Side-chain preferences of a minibinder against an excinuclease ABC subunit C domain protein

The target was a bacterial protein annotated as an excinuclease ABC, C subunit domain protein, possibly a single domain of a longer chain. Its binding site lay across two helices, the loop between them and a neighbouring strand.

Target sequence: MQWVVYILKCADNSLYTGITNDLDARITAHSAGLGAKYTKGRGPFVLVYHETCQDRSHASQREYAIKALSRDVKLALCAGYKG

Starting sequence of the 94-residue minibinder: SMEEKIKKAINKVKKAYKAGSPEFAKHLQNLLKLFVSQKGIDALIAAAKRDPKTKKGLKILYNDLKKAEKKEKDKENKFAIRAVMSILKEAIAQ

Predicted structure:
């Protein structure tokens, strides 16, 4: 499975950033309340960004960079996304 | 090209830093946005490997950002400075 960095839009319009090597399984886990502490109780979720990465290390670098973005810049990034 | 976009974004951050501009955080965010894709990181690394002048400019920016990070009081801006520094450090090490 290929590593990806992704952004979910939560029901409260907050944005969650994560990495995974199985995006479908990870989104399923979030929807079941098993994904992360932050996303628990904040469903339903919409995938609003993902990008494939070379490996886990590169995915972690992208995750770090995305988490450092302001909300407005994250929204601009997601607006260009074509799932 | 992505390299040209990155060089322009770097220059905006440098200029805003030297001027003490209120636009520094905005320009920093725009630079960071270019680094969230593999294409942006690869272009930075390639430019630093190919051109010693570019690598020297990245080292200067890294040091300026280190000073900015120490003075920065806003936690979000501080985080953004650290994230850009981490990416520059990787490109410089190549």
């Amino acid at each position: 499975m290929q590593w990806v960095v992704y952004i979910l839009k939560c029901a409260d319009n907050s944005l969650y950033t994560g990495i995974t090597n199985d995006l479908d399984a990870r989104i399923t886990a979030h929807s079941a309340g098993l994904g992360a502490k932050y996303t628990k109780g904040r469903g339903p979720f919409v995938l609003v960004y993902h990008e494939t990465c070379q490996d886990r290390s590169h995915a972690s670098q992208r995750e770090y960079a995305i988490k450092a973005l302001s909300r407005d810049v994250k929204l601009a990034l997601c607006a260009g996304y074509k799932g | 090209s992505m390299e040209e976009k990155i060089k322009k974004a770097i220059n905006k951050v440098k200029k805003a830093y030297k001027a003490g501009s209120p636009e520094f955080a905005k320009h920093l965010q725009n630079l960071l946005k270019l680094f969230v894709s593999q294409k942006g990181i690869d272009a930075l690394i390639a430019a630093a490997k190919r051109d010693p002048k570019t690598k020297k400019g990245l080292k200067i920016l890294y040091n300026d950002l280190k000073k900015a990070e120490k003075k920065e009081k806003d936690k979000e801006n501080k985080f953004a400075i650290r994230a850009v520094m981490s990416i520059l450090k990787e490109a410089i090490a190549q």

In the starting design, the binder's second helix lay against the target surface from Ala65 to Leu77. Its third helix met target Glu51 and Arg62, and its fifth ran along target Gln61, Tyr64, Lys67 and Ala68. All structures and binding effects were computed rather than measured, and they may be mistaken. Each variant was made from the best design so far and compared with it.

The first mutation, A83L, enlarged a fifth-helix alanine that rested on target Tyr64. Compared with the starting design, the variant showed a large loss of predicted affinity and was dropped. It had no reliable bound arrangement, possibly because leucine needed more room than the closely apposed helices allowed.

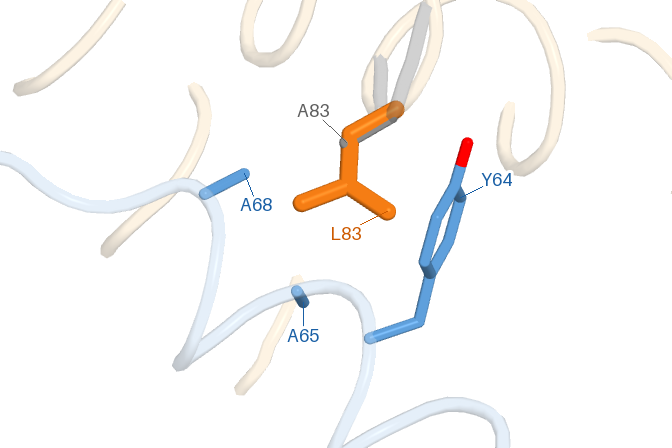
A83L is laid onto the earlier design's pose, with the old side chain gray, the new one orange, and target Tyr64, Ala65 and Ala68 blue. Only one of the repeated predictions is pictured each time, with dashes for its possible hydrogen bonds; the text goes by what most predictions agree on, which may be fewer bonds.

Q29S shortened a second-helix glutamine that hydrogen-bonded to the backbone of target Ala68 and Ser70 and lay against Leu69, Ser70 and Val73. For this variant, modelled binding deteriorated sharply, and the glutamine stayed. No dependable complex emerged. Serine can form hydrogen bonds, but was probably too short to reach the target backbone.

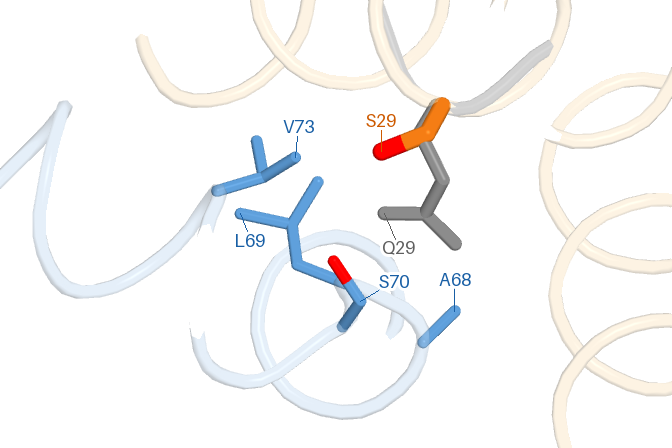
Q29S is laid onto the earlier design's pose beside target Ala68, Leu69, Ser70 and Val73.

Q29I replaced the same hydrogen-bonding glutamine with a branched hydrocarbon. It was predicted to weaken binding greatly and was set aside. The binder's placement became uncertain, suggesting that nonpolar surface near target Leu69 and Val73 could not substitute for the amide.

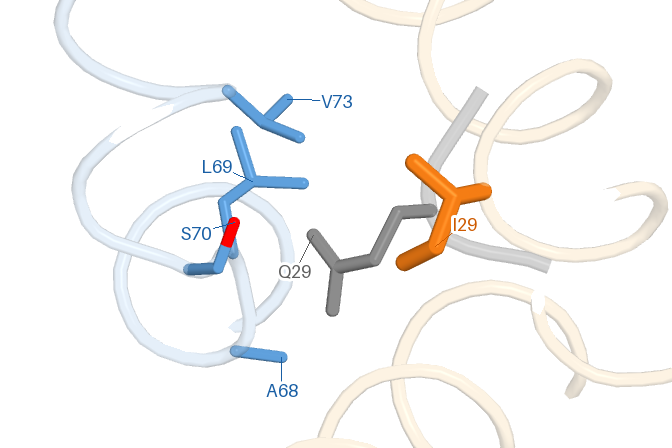
Q29I is shown with target Ala68, Leu69, Ser70 and Val73.

F79I removed a fifth-helix aromatic ring that lay across target Tyr64, Lys67 and Ala68. Computed affinity was lower than that of the starting design, so Phe79 was retained. The variant could not be placed with confidence, and the shorter, branched isoleucine may have covered this patch poorly.

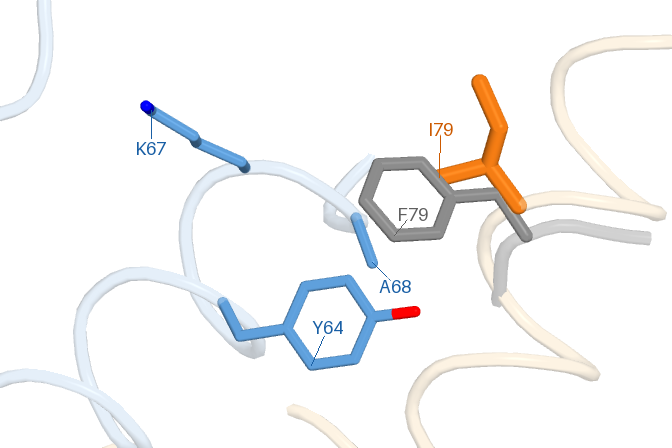
F79I is shown with target Tyr64, Lys67 and Ala68.

I41R and A80Q were made together. Binder Ile41, in the third helix, rested on target Arg62, while Ala80, in the fifth, only grazed target Ala68. The pair brought a large predicted loss of affinity and was discarded. No clear binding mode remained. Repulsion between arginines or crowding at position 80 could have been responsible, but the effects were not separated.

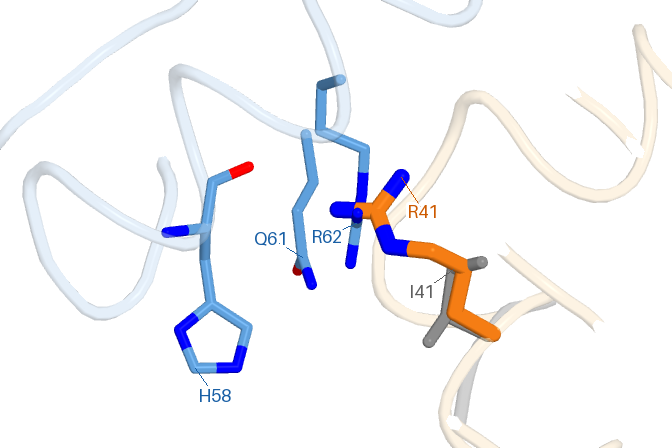
I41R is laid onto the earlier design's pose beside target His58, Gln61 and Arg62.

R82M removed the charge of a fifth-helix residue that had only marginal contact with target Tyr64. Predicted binding deteriorated, and the arginine was kept. The modelled complex was unreliable, a result that so slight an original contact did not explain.

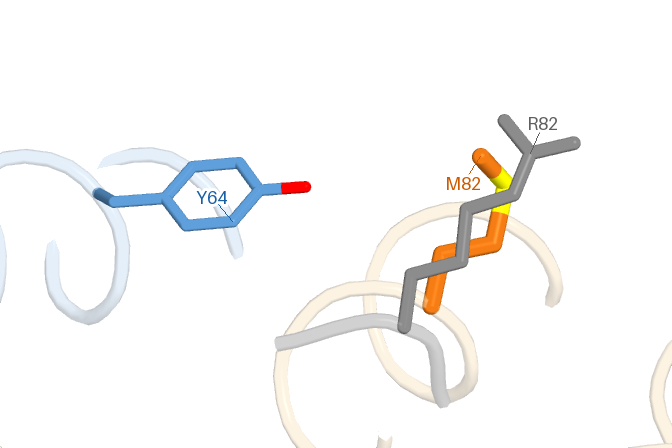
R82M is shown with target Tyr64.

Q29M exchanged the glutamine bonded to target Ala68 and Ser70 for a flexible side chain of similar length. The calculations indicated much weaker binding, and the starting design stood. The variant lacked a well-defined position on the target. Since methionine offers the reach without the amide, length alone appeared insufficient.

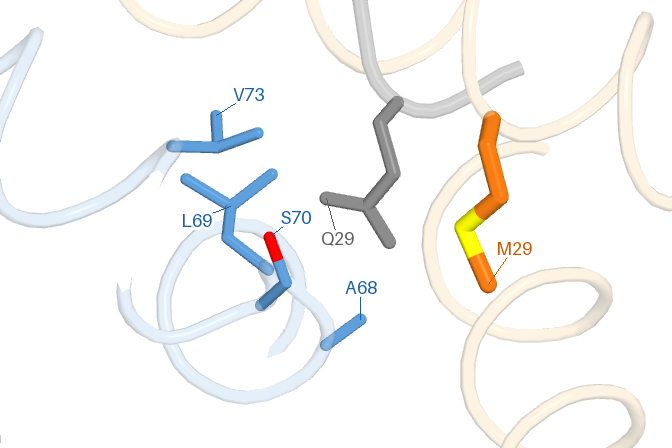
Q29M is shown with target Ala68, Leu69, Ser70 and Val73.

S37P was combined with I87F. Binder Ser37, in the loop after the second helix, lightly brushed target Glu51 and Arg62, and Ile87, in the fifth helix, scarcely reached target Ala65. Predicted affinity was higher, and this variant became the best design so far. Pro37 remained at the same margin, whereas Phe87 settled against target Gln61 and Ala65. The ring may have filled unused space and the proline may have stiffened the loop, although neither could be credited alone.

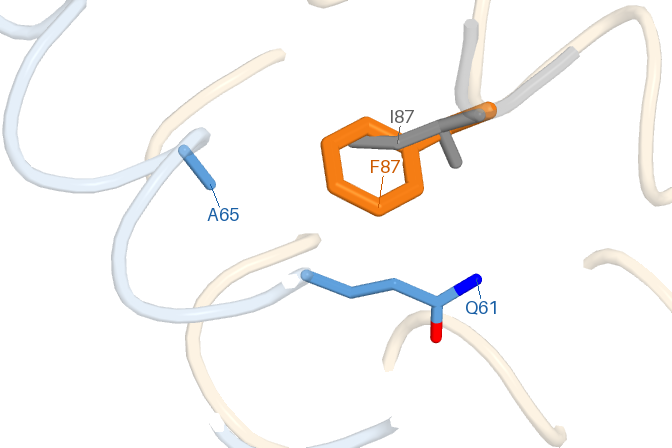
I87F is shown with target Gln61 and Ala65.

On this new background, Q29N kept the amide that bonded to target Ala68 and Ser70 but shortened its tether by one methylene group. The binder showed a large loss of computed affinity, and the mutation was rejected. No trustworthy complex was obtained, which suggested that the amide also needed glutamine's full reach.

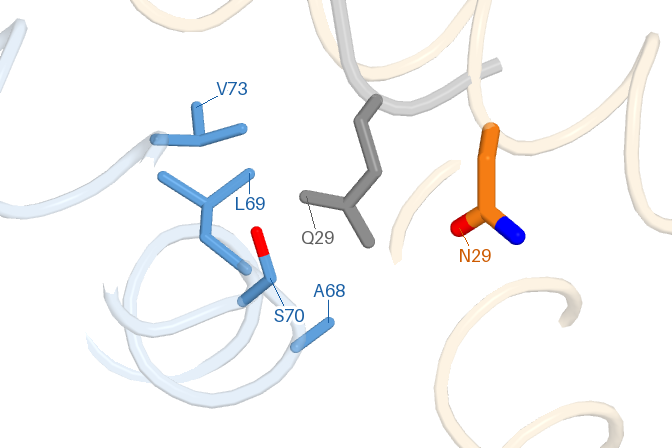
Q29N is shown with target Ala68, Leu69, Ser70 and Val73.

L32I and A83M altered a second-helix leucine that contacted target Ala65, Ala68 and Leu69, together with the alanine on target Tyr64. Modelled binding deteriorated severely, and neither was kept. The bound arrangement was unresolved. Crowding at position 83 would agree with the A83L result, though altered branching at position 32 could also have contributed.

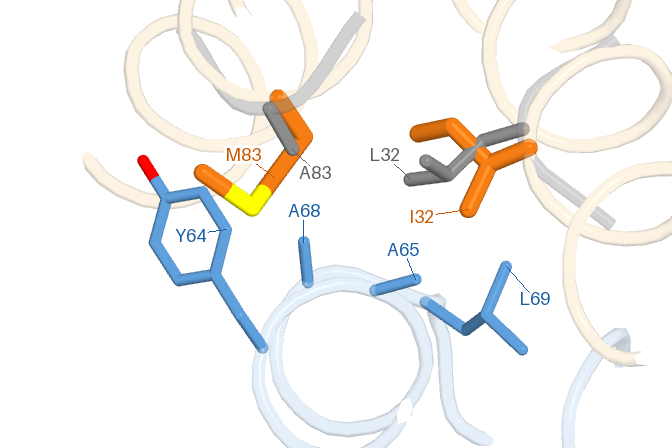
A83M and L32I are laid onto the earlier design's pose beside target Tyr64, Ala65, Ala68 and Leu69.

P37N replaced the loop proline, which only skimmed target Glu51 and Arg62. It was predicted to weaken binding greatly, so Pro37 stayed. The variant had no dependable placement. Such faint contacts did not account for the loss, and proline's restraint on the backbone may have mattered more.

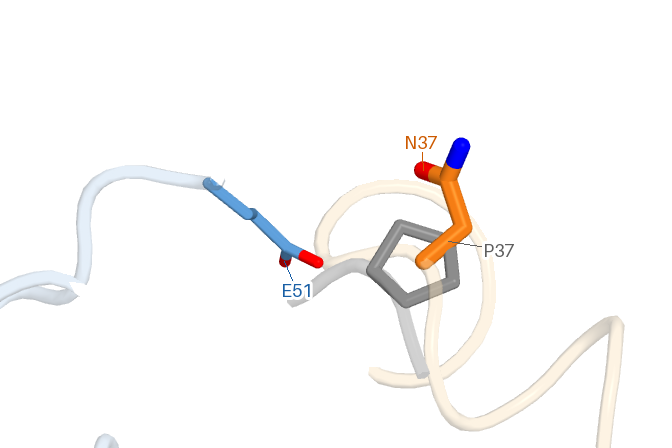
P37N is shown with target Glu51.

Q29L put leucine in place of the glutamine that bonded to the target backbone beside Leu69 and Val73. Expected affinity was far lower than that of the best design so far, which was retained. No convincing complex formed in the model, probably because leucine, like isoleucine and methionine, could not supply the hydrogen bonds.

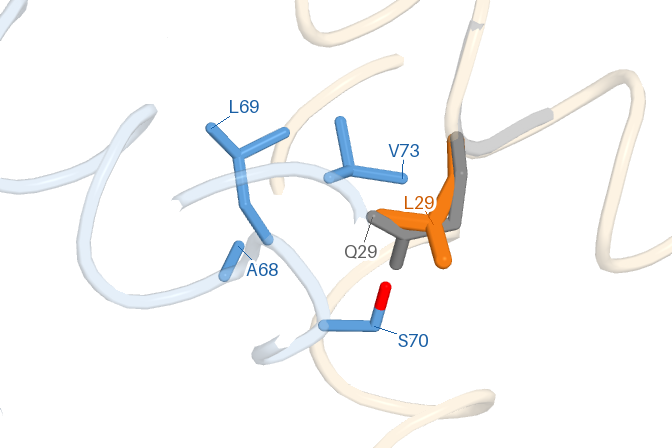
Q29L is laid onto the earlier design's pose beside target Ala68, Leu69, Ser70 and Val73.

S86M lengthened a fifth-helix serine that hardly touched target Tyr64. Relative to the best design so far, the binder showed a predicted gain in affinity, and the mutation was carried forward. Met86 lay against both Gln61 and Tyr64 of the target. Its flexible, nonpolar side chain probably covered surface that serine had been too short to reach.

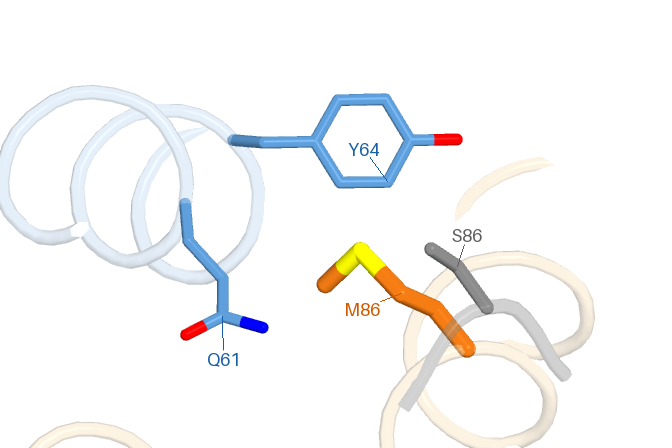
S86M is shown with target Gln61 and Tyr64.

L32V was paired with F79M. At this stage binder Leu32 contacted target Ala68 and Leu69, and Phe79 still covered target Tyr64, Lys67 and Ala68. Modelled binding persisted about unchanged, and the pair was not adopted. Val32 met target Ala65 and Leu69, while Met79 kept the ring's partners. Elsewhere, binder Arg82 and Ala83 gained packing against target Tyr64 and Ala65, respectively, whereas binder Gln29, Met86 and Phe87 lost theirs against target Ser70, Tyr64 and Gln61. These shifts may have roughly cancelled.

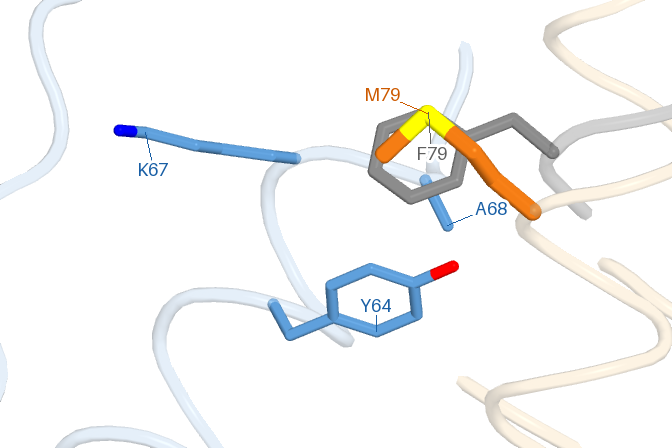
F79M is shown with target Tyr64, Lys67 and Ala68.

F87H substituted a smaller, more polar ring for the phenylalanine on target Gln61 and Ala65. It was predicted to weaken binding greatly, and Phe87 was retained. His87 hydrogen-bonded to target Arg62 but lost the earlier packing. The new bond apparently did not compensate, perhaps because polar groups must give up water to pair at an interface.

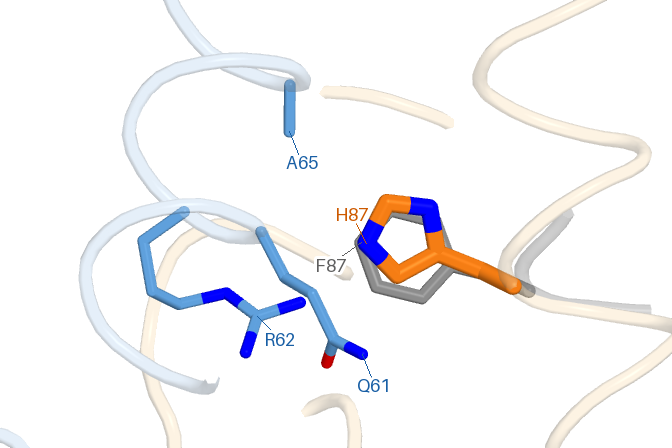
F87H is shown with target Gln61, Arg62 and Ala65.

Q38D was made together with A80V. Binder Gln38, in the third helix, formed a backbone hydrogen bond with target Glu51 and both bonded to and leaned on Arg62, while binder Ala80 grazed target Ala68. Computed affinity was far lower, and both mutations were dropped. The binder could not be positioned reliably. Aspartate may have been too short or been repelled by Glu51, and valine may have crowded position 80, but neither effect was isolated.

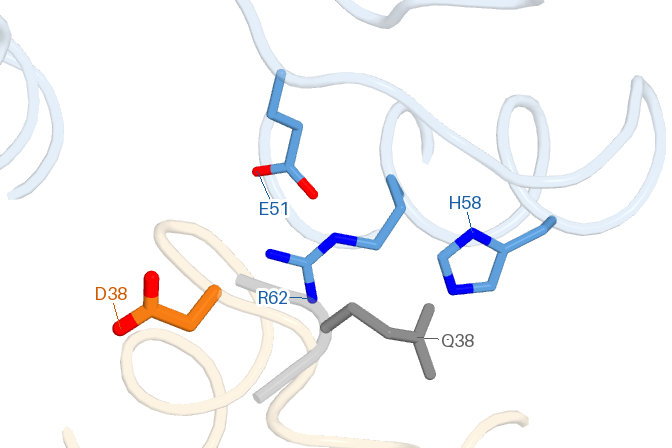
Q38D is shown with target Glu51, His58 and Arg62.

I41Y replaced the third-helix isoleucine, which by then had no persistent contact with the target. The binder showed a large gain in predicted affinity and became the best design so far. Tyr41 hydrogen-bonded to target His58 and lay against His58 and Arg62, and binder Pro37 gained contact with target Leu77. Tyrosine probably suited this polar edge because it combined reach, a flat packing surface and a hydroxyl group.

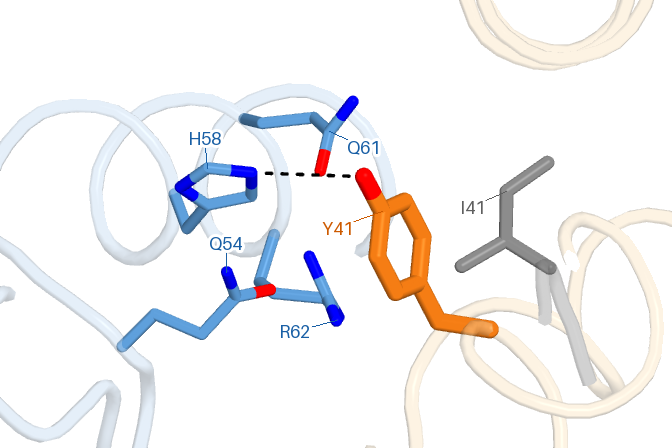
I41Y is shown with target Gln54, His58, Gln61 and Arg62.

Q29Y introduced tyrosine where glutamine bonded to the backbone of target Ala68 and Ser70. For this variant, predicted binding deteriorated sharply, and Gln29 remained. No secure binding mode was found. The bulky, rigid ring probably could not reproduce the geometry of the amide's hydrogen bonds.

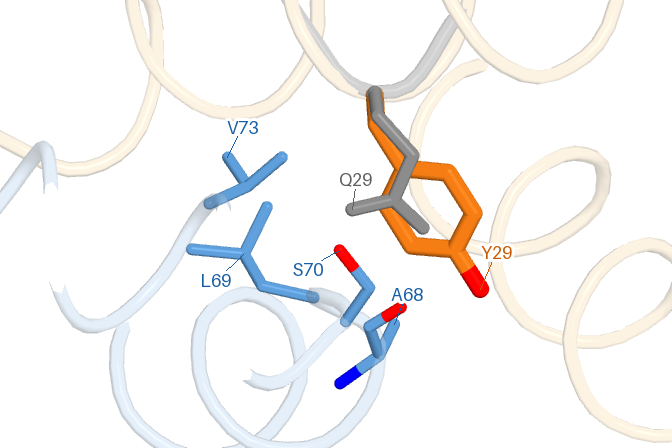
Q29Y is laid onto the earlier design's pose beside target Ala68, Leu69, Ser70 and Val73.

The best design overall carried S37P, I41Y, S86M and I87F. It was predicted to bind far better than the starting design, and its interface was modelled with confidence.

Final sequence: SMEEKIKKAINKVKKAYKAGSPEFAKHLQNLLKLFVPQKGYDALIAAAKRDPKTKKGLKILYNDLKKAEKKEKDKENKFAIRAVMMFLKEAIAQ

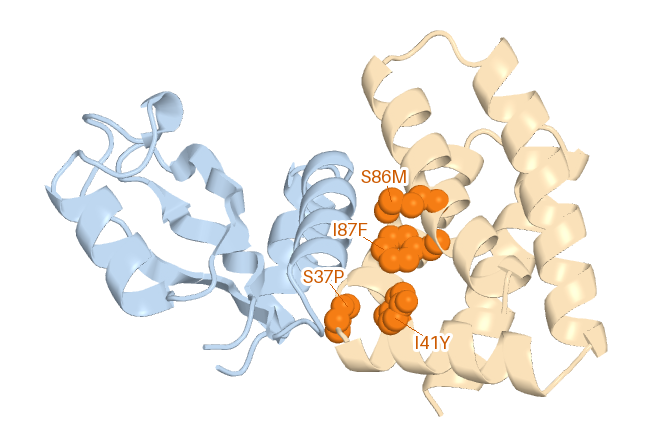
The final complex is shown with the target pale blue, the binder pale orange, and the side chains changed by S37P, I41Y, S86M and I87F as orange spheres.

Taken together, the predictions favored a binder with glutamine at position 29, where an amide of suitable reach met the backbone of target Ala68 and Ser70. Beside it, binder Leu32, Lys33 and Val36 covered a largely nonpolar target patch that included Ile66, Leu69, Val73 and Leu77. Proline was preferred to asparagine at loop position 37, next to Gln38 and the backbone of Phe35 and Val36, which hydrogen-bonded to target Arg62. Tyrosine at position 41 extended the interface to target His58.

Along the binder's fifth helix, the predictions favored sizeable nonpolar side chains at positions 79, 86 and 87, covering the target helix from Gln61 to Ala68, with a small residue at 83 and Glu90 bonded to target Gln61. They argued against replacing binder Gln29 with shorter, nonpolar or aromatic residues, against enlarging Ala83, and against isoleucine at 79, methionine at 82 or histidine at 87. Arginine at 41, aspartate at 38 and larger residues at 80 also warranted caution, although that evidence came only from paired mutations.